Interviewer: The target is a YozE SAM-like domain-containing protein: MFEGLRYNPSEFAAAYIQTLPHAMKAEEFENDEAFEKYLDDRRSMYFHEYLKTLKYAYSFKKSNDGIVEE

The starting antibody Fv is: VH: QVQLVESGGGLVKPGGSLRLSCVSSGFTFKQHLMSWVRQAPGGGLEWVANIFNDGSFIYYVDSVKGRFTSSRDNTKNSLFLQLNSLRAEDTGIYYCTRLRDDYGNWGQGTLVTVSS VL: DVVLTQSPLSLPVILGQPASISCRSSQSLVDIKGNENLNWFQQRPGQSPRRLIYKVSNRDSGVPERFSGSGSGTDFTLEISRVEAEDVGIYYCMQDDPYSMTFGQGTKVEIK

A model of the two together, with the target as the first chain:
């Protein structure tokens, strides 16, 4: 929780990744294996974007007590 | 079987632009993340960009961000790299590649030379 | 950012003898799903790179059995059990994610 902020960094990051493009549909792939590989990559990209956004949200974490987290 | 054929390289002055193209065959292009990799003369390999299946996510090495733009046309099995504000350090062979998900496909490369 | 450091950068070898190339990662390559996407490529003089090994230890189709890969976490090795003349070239390790890829500096293998 961020003292002095209205917004939880994890909730902010989760909300941000909901704005990213929707998935391609299973019908666009030749088989389940190809679709699952696509989904694995997509989840990896979403998690990468989540972590970047979380780091951004934490960058406003200044404290009079000198504690900084990443 | 699998083929990746690059084109659009050439000699250009610093600050100039080039558009690289890659036409693919032998696989279902839209099902794969594609990458650009370059190699300086006498140097090692450097990743340049990844572009996701539908073009929804595009990632670049820091040194080219804001100058290079990748795109794809899945209806034409084609991958593109727009090179703007070119610098001498961008000189090299540019490869179109399919390397993700246990693939190892490389094109023959197209040479980009940035020189006065 | 992942940095891959290869050792040695130059490897003179004797035909028929073993050769070994090290690749060290600045951080663990084990991803959230437990996979290690560490690959080895060979680039013969004047040619495009070709893949030898994927996912640490899997030989690609058509790659001779004398090539093998091993390692985990941050330390990986490519071994050639008996070097042949056609093995001359530059060998790269590579790690990939959907959002980036990293190559080692390359190891030049040449016959003494």
């Amino acid at each position: 929780m961020f003292e002095g902020l209205r917004y939880n960094p994890s909730e902010f990051a989760a909300a941000y990744i909901q704005t990213l493009p929707h998935a391609m549909k299973a019908e666009e792939f030749e088989n389940d294996e190809a679709f699952e590989k696509y989904l694995d990559d997509r989840r990896s990209m979403y998690f990468h974007e989540y972590l970047k956004t979380l780091k951004y949200a934490y960058s406003f974490k200044k404290s009079n007590d000198g504690i900084v987290e990443e | 079987q699998v083929q990746l054929v690059e084109s659009g390289g050439g000699l250009v002055k610093p600050g100039g632009s080039l558009r690289l193209s890659c036409v693919s065959s032998g696989f279902t292009f839209k099902q794969h993340l594609m990458s650009w990799v370059r190699q300086a003369p006498g140097g090692g390999l450097e990743w340049v960009a990844n572009i996701f299946n539908d073009g929804s996510f595009i990632y670049y090495v820091d040194s080219v961000k804001g100058r290079f733009t990748s795109s794809r046309d899945n209806t034409k099995n084609s991958l593109f790299l727009q090179l703007n504000s070119l610098r001498a350090e961008d000189t090299g062979i540019y490869y179109c590649t399919r390397l993700r998900d246990d693939y190892g496909n490389w094109g023959q490369g197209t040479l980009v030379t940035v020189s006065s | 950012d992942v940095v891959l450091t290869q050792s040695p950068l130059s490897l003179p070898v004797i035909l028929g003898q073993p050769a070994s190339i090290s690749c060290r990662s600045s951080q663990s390559l084990v991803d959230i799903k437990g996979n290690e996407n560490l690959n080895w490529f060979q680039q013969r003089p004047g040619q495009s790179p070709r893949r030898l090994i994927y996912k640490v230890s899997n030989r690609d189709s058509g790659v001779p059995e004398r090539f093998s890969g091993s390692g985990s976490g941050t330390d990986f090795t490519l071994e050639i059990s008996r070097v042949e003349a056609e093995d001359v070239g530059i060998y790269y390790c590579m790690q990939d994610d959907p959002y980036s890829m990293t190559f080692g500096q390359g190891t030049k293998v040449e016959i003494k």

Where do they meet?

Designer: Mainly along the target's helical stretch from Lys37 to Glu49, and loop residues between Pro21 and Glu30. H: and L: mark the antibody's heavy and light chains, each numbered sequentially; unprefixed residues are the target's. All structures and outcomes here are computed, not measured, and real binding may differ.

Interviewer: Which direction does binding move with H:p.Gln31Phe and H:p.Arg100Ser?

Designer: Downward, in the prediction. In the parent, the best design so far, H:Gln31 rests against Phe29 and Glu30, and H:Arg100 forms a salt bridge with Asp41. Serine cannot supply that charge, but the variant has no reliable placement, so the cause is uncertain.

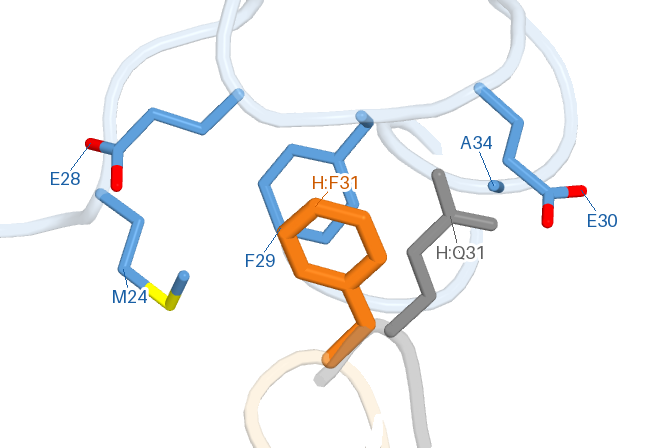
H:p.Gln31Phe near Phe29 and Glu30, with the old side chain gray, the new orange and target residues blue. Each close-up shows one of several predicted models, with close polar atoms joined by dashes; the discussion ignores those that don't recur across predictions.

Interviewer: How does H:p.Asn53Asp with H:p.Phe57Leu stack up against the parent?

Designer: Behind it on predicted binding. In CDR-H2, H:Asn53 touches Met24 and Tyr38, while H:Phe57 covers Leu20, Met45 and Tyr46. No dependable structure emerges; a charge beside nonpolar surface or a smaller hydrophobic group could be responsible.

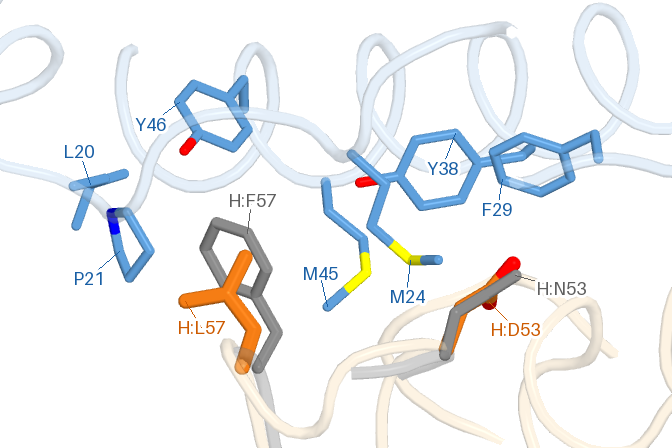
H:p.Asn53Asp and H:p.Phe57Leu with Leu20, Met24, Tyr38, Met45 and Tyr46.

Interviewer: Is H:p.Arg100Lys with H:p.Asp101Asn a gain or a loss?

Designer: Seemingly a wash for modelled binding. Lysine preserves the CDR-H3 salt bridge to Asp41. Asparagine still touches Lys37 and replaces a like-charge encounter with Asp41 by a hydrogen bond, without evident net benefit.

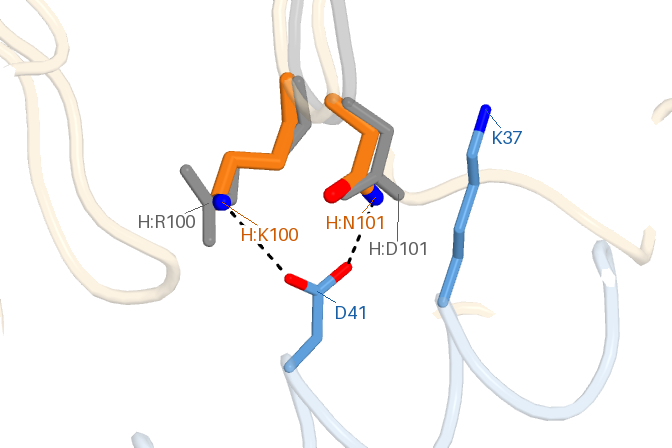
H:p.Arg100Lys and H:p.Asp101Asn with Lys37 and Asp41.

Interviewer: Where does binding go with H:p.Asn53Pro and H:p.Asp101Gly?

Designer: Upward, as predicted, and this becomes the parent. Proline keeps the Met24 and Tyr38 contacts and may stiffen the loop. Glycine removes the negative charge near Asp41 and hydrogen-bonds to Lys37 through its backbone. Either change could carry the gain.

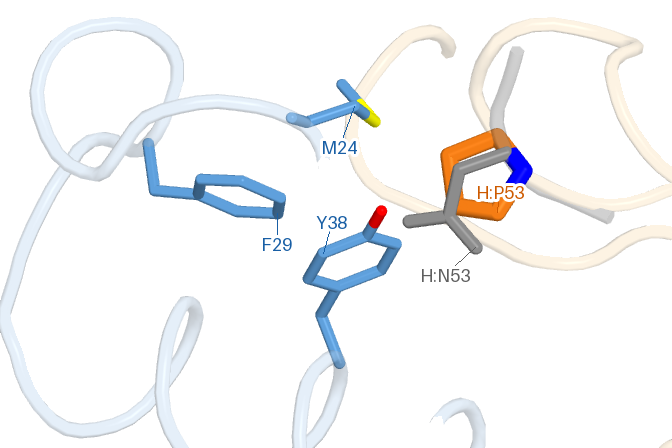
H:p.Asn53Pro with Met24, Phe29 and Tyr38.

Interviewer: How does L:p.Pro98Leu with L:p.Tyr99Arg compare?

Designer: Far behind in computed binding. In CDR-L3, leucine keeps Asp41 but trades proline's Ser44 contact for Met45. Arginine retains tyrosine's His48 contact and adds Met45. However, H:Pro53 loses Met24 and H:Phe57 loses Pro21, suggesting that the heavy chain's fit is disturbed.

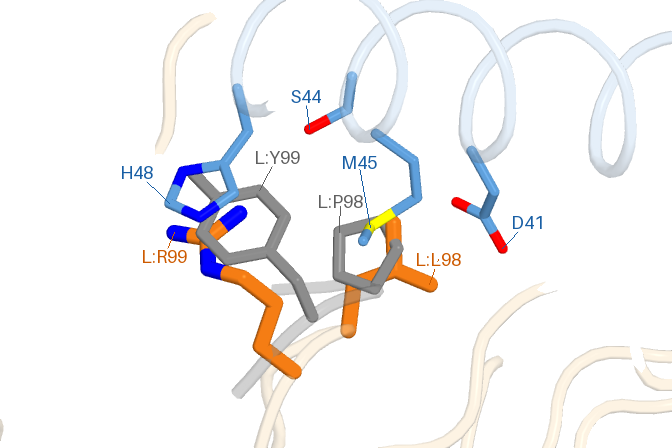
L:p.Pro98Leu and L:p.Tyr99Arg with Asp41, Ser44, Met45 and His48.

Interviewer: Gain or loss for H:p.Gln31Tyr with H:p.Tyr59Met?

Designer: A large predicted loss, with no trustworthy pose. H:Tyr59 lies against Met45 and hydrogen-bonds to Glu49, a bond methionine cannot donate. A ring replacing H:Gln31, beside Phe29 and Glu30, has also accompanied a loss before.

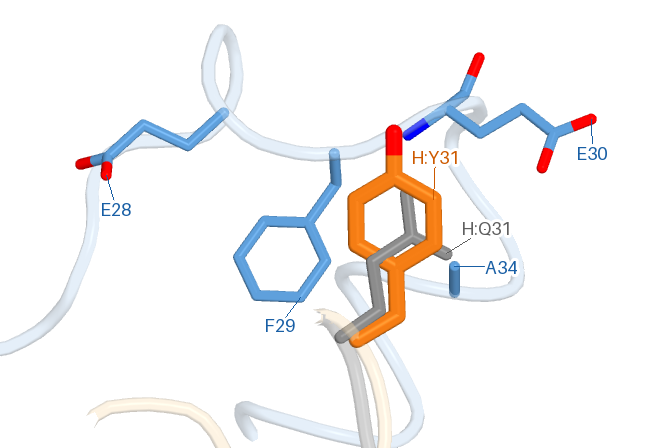
H:p.Gln31Tyr with Glu28, Phe29, Glu30 and Ala34.

Interviewer: Which way does binding move with H:p.Gly101Asp and L:p.Pro98Leu?

Designer: Sharply downward in the model. Aspartate replaces glycine's backbone bond to Lys37 with a salt bridge, but again crowds Asp41 with like charge. Leucine once more swaps Ser44 for Met45, and H:Pro53 loses Met24. That recurrence casts suspicion on leucine.

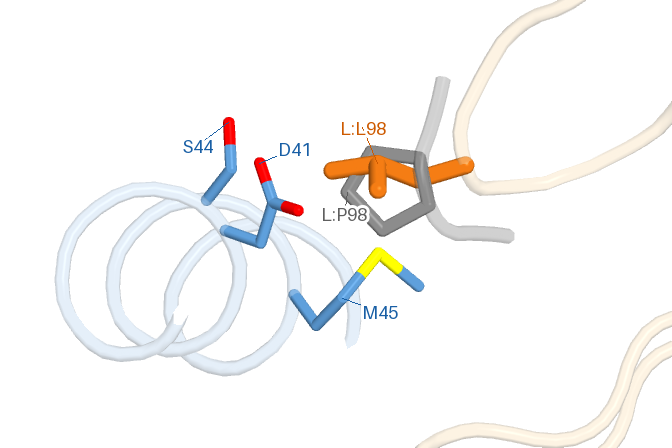
L:p.Pro98Leu with Asp41, Ser44 and Met45.

Interviewer: How does H:p.Thr28Val with H:p.Asp54Glu measure up?

Designer: Ahead on predicted binding, so both carry forward. Valine, like threonine, only grazes Glu30. H:Asp54 touches just Met24, whereas the longer glutamate also hydrogen-bonds to Tyr38 and forms a salt bridge with Arg42. That reach is the likelier explanation, though this round does not isolate it.

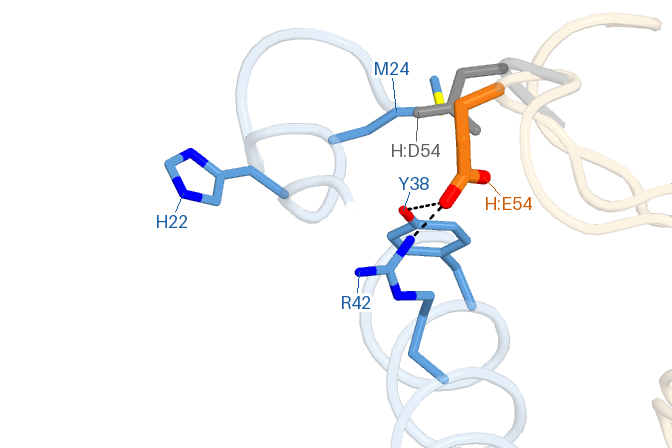
H:p.Asp54Glu with Met24, Tyr38 and Arg42.

Interviewer: Is H:p.Glu54Thr with L:p.Tyr99Arg a gain or a loss?

Designer: Seemingly a heavy loss, and the prediction offers no convincing complex. Threonine lacks the length and charge for glutamate's links to Tyr38 and Arg42. Arginine removes the ring lying against His48, so both changes are suspects.

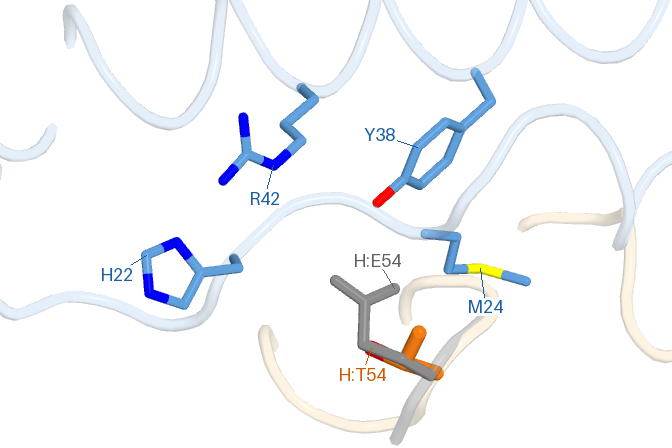
H:p.Glu54Thr with Met24, Tyr38 and Arg42.

Interviewer: What direction does binding take with H:p.Gln31Glu and H:p.Phe57Leu?

Designer: Upward, computationally, giving a new parent. Glutamate keeps glutamine's Phe29 contact and hydrogen-bonds to Glu30's backbone, despite their like charges. Leucine retains Pro21 and Met45 while giving up Leu20 and Arg42. Its acceptance here hints that H:Asp53 was the earlier problem, although the surrounding residues now differ.

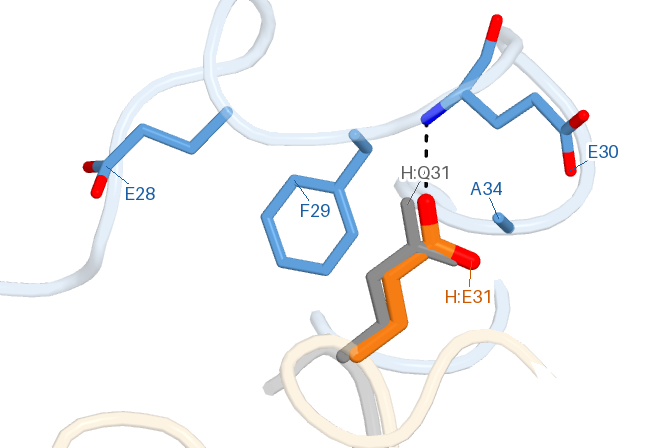
H:p.Gln31Glu with Glu28, Phe29, Glu30 and Ala34.

Interviewer: How does H:p.Pro53Gly with H:p.Arg100Lys stand against the parent?

Designer: Far behind in expected binding, without a credible pose. Lysine preserved the Asp41 salt bridge earlier, so I suspect glycine, which loosens the loop and offers no side chain to Met24 and Tyr38.

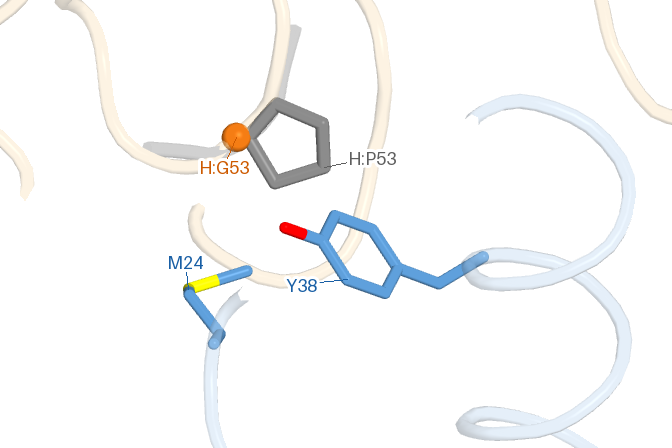
H:p.Pro53Gly with Met24 and Tyr38.

Interviewer: Gain or loss with H:p.Lys30Tyr and L:p.Pro98Trp?

Designer: A large computed loss. Tyrosine, like lysine, merely brushes Met24 and Glu28. Tryptophan keeps Asp41 and Ser44 and adds Met45 and His48, but L:Ile32 loses Phe47. Perhaps its bulk shifts the light chain; touching more residues need not help.

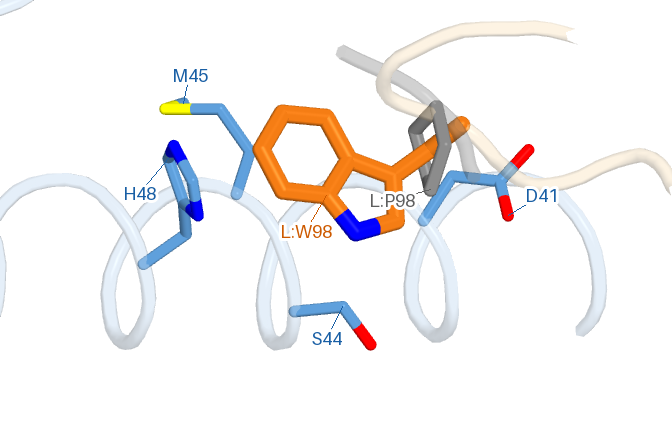
L:p.Pro98Trp with Asp41, Ser44, Met45 and His48.

Interviewer: Where does binding head with H:p.Pro53Asn and H:p.Glu54Gly?

Designer: Steeply downward, by prediction, and the placement is unresolved. Both parent residues contact Met24 and Tyr38. Asparagine managed that in the starting design, but glycine cannot replace glutamate's hydrogen bond or its Arg42 salt bridge, which probably matters more.

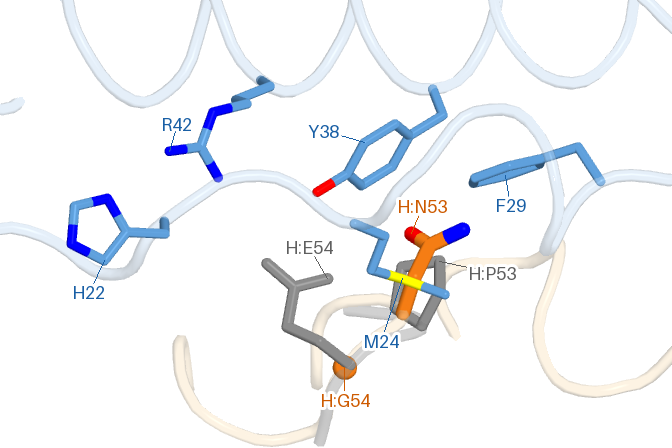
H:p.Pro53Asn and H:p.Glu54Gly with Met24, Tyr38 and Arg42.

Interviewer: How does H:p.Phe52Ile with L:p.Pro98Ala stack up?

Designer: Far behind on modelled binding. Isoleucine keeps the ring's Arg42 and Met45 contacts but exchanges Asp41 for Tyr38. Alanine trades Ser44 for Met45, and H:Pro53 loses Met24. New hydrogen bonds appear elsewhere, so contacts alone do not explain the drop. Alanine being small, bulk cannot be the whole story at L:98.

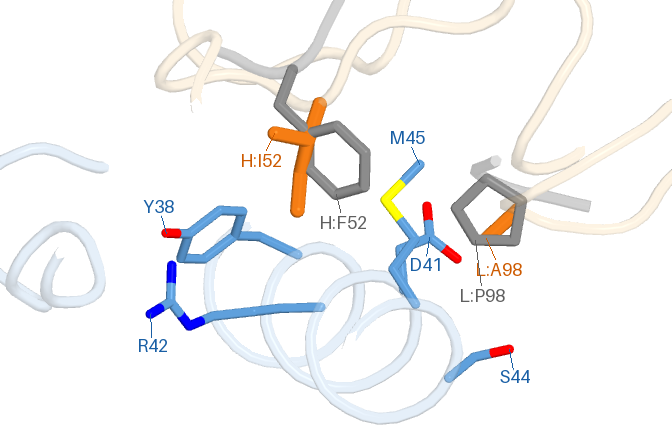
H:p.Phe52Ile and L:p.Pro98Ala with Tyr38, Asp41, Arg42, Ser44 and Met45.

Interviewer: Is H:p.Leu57Pro with L:p.Tyr99Pro a gain or a loss?

Designer: Seemingly a severe loss in predicted binding. H:Pro57 keeps Met45 but loses leucine's Pro21 contact, while L:Pro99 still touches His48. Despite new light-chain hydrogen bonds to Ser44, H:Pro53 loses Met24 and H:Ser56 loses Pro21. The prolines may distort their loops.

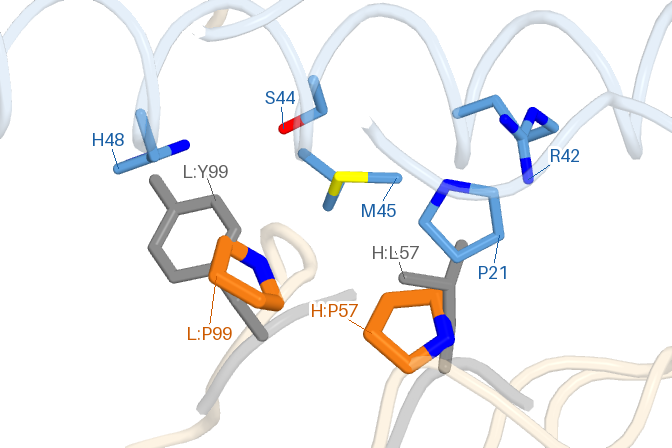
H:p.Leu57Pro and L:p.Tyr99Pro with Pro21, Ser44, Met45 and His48.

Interviewer: Which design comes out best overall?

Designer: The one carrying H:p.Thr28Val, H:p.Gln31Glu, H:p.Asn53Pro, H:p.Asp54Glu, H:p.Phe57Leu and H:p.Asp101Gly. It is predicted to bind far better than the start, with moderate confidence in its interface.

Its sequence is: VH: QVQLVESGGGLVKPGGSLRLSCVSSGFVFKEHLMSWVRQAPGGGLEWVANIFPEGSLIYYVDSVKGRFTSSRDNTKNSLFLQLNSLRAEDTGIYYCTRLRGDYGNWGQGTLVTVSS VL: DVVLTQSPLSLPVILGQPASISCRSSQSLVDIKGNENLNWFQQRPGQSPRRLIYKVSNRDSGVPERFSGSGSGTDFTLEISRVEAEDVGIYYCMQDDPYSMTFGQGTKVEIK

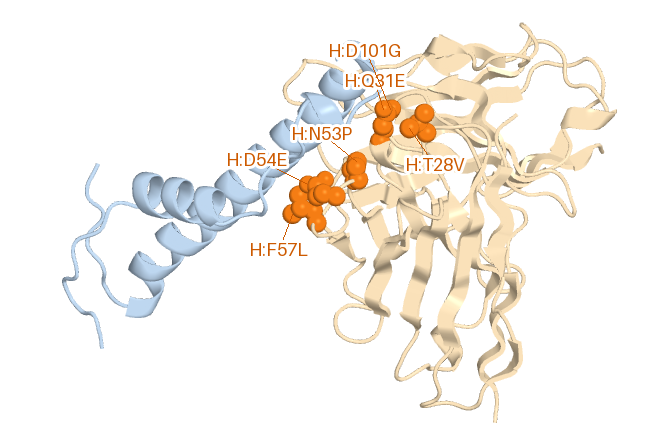
The final complex, target pale blue and antibody pale orange, with side chains differing from the start as orange spheres.

Interviewer: What does this target want from a binder?

Designer: The predictions favor a closely fitted CDR-H2: phenylalanine at H:52 over Arg42 and Met45, proline at H:53 against Met24 and Tyr38, glutamate at H:54 reaching Tyr38 and Arg42, leucine at H:57 against Pro21 and Met45, and tyrosine at H:59 bonding to Glu49.

Around it, they favor positive charges at H:100 and L:33 facing Asp41 and Asp40, glycine at H:101, glutamate at H:31 for Glu30's backbone, and the original L:Pro98 and L:Tyr99 against Ser44 and His48.

They discourage aromatic rings at H:31, glycine at H:53, short uncharged residues at H:54, aspartate beside Asp41, and replacing either CDR-L3 residue. Since every change comes paired with another, these single-position preferences remain inferences.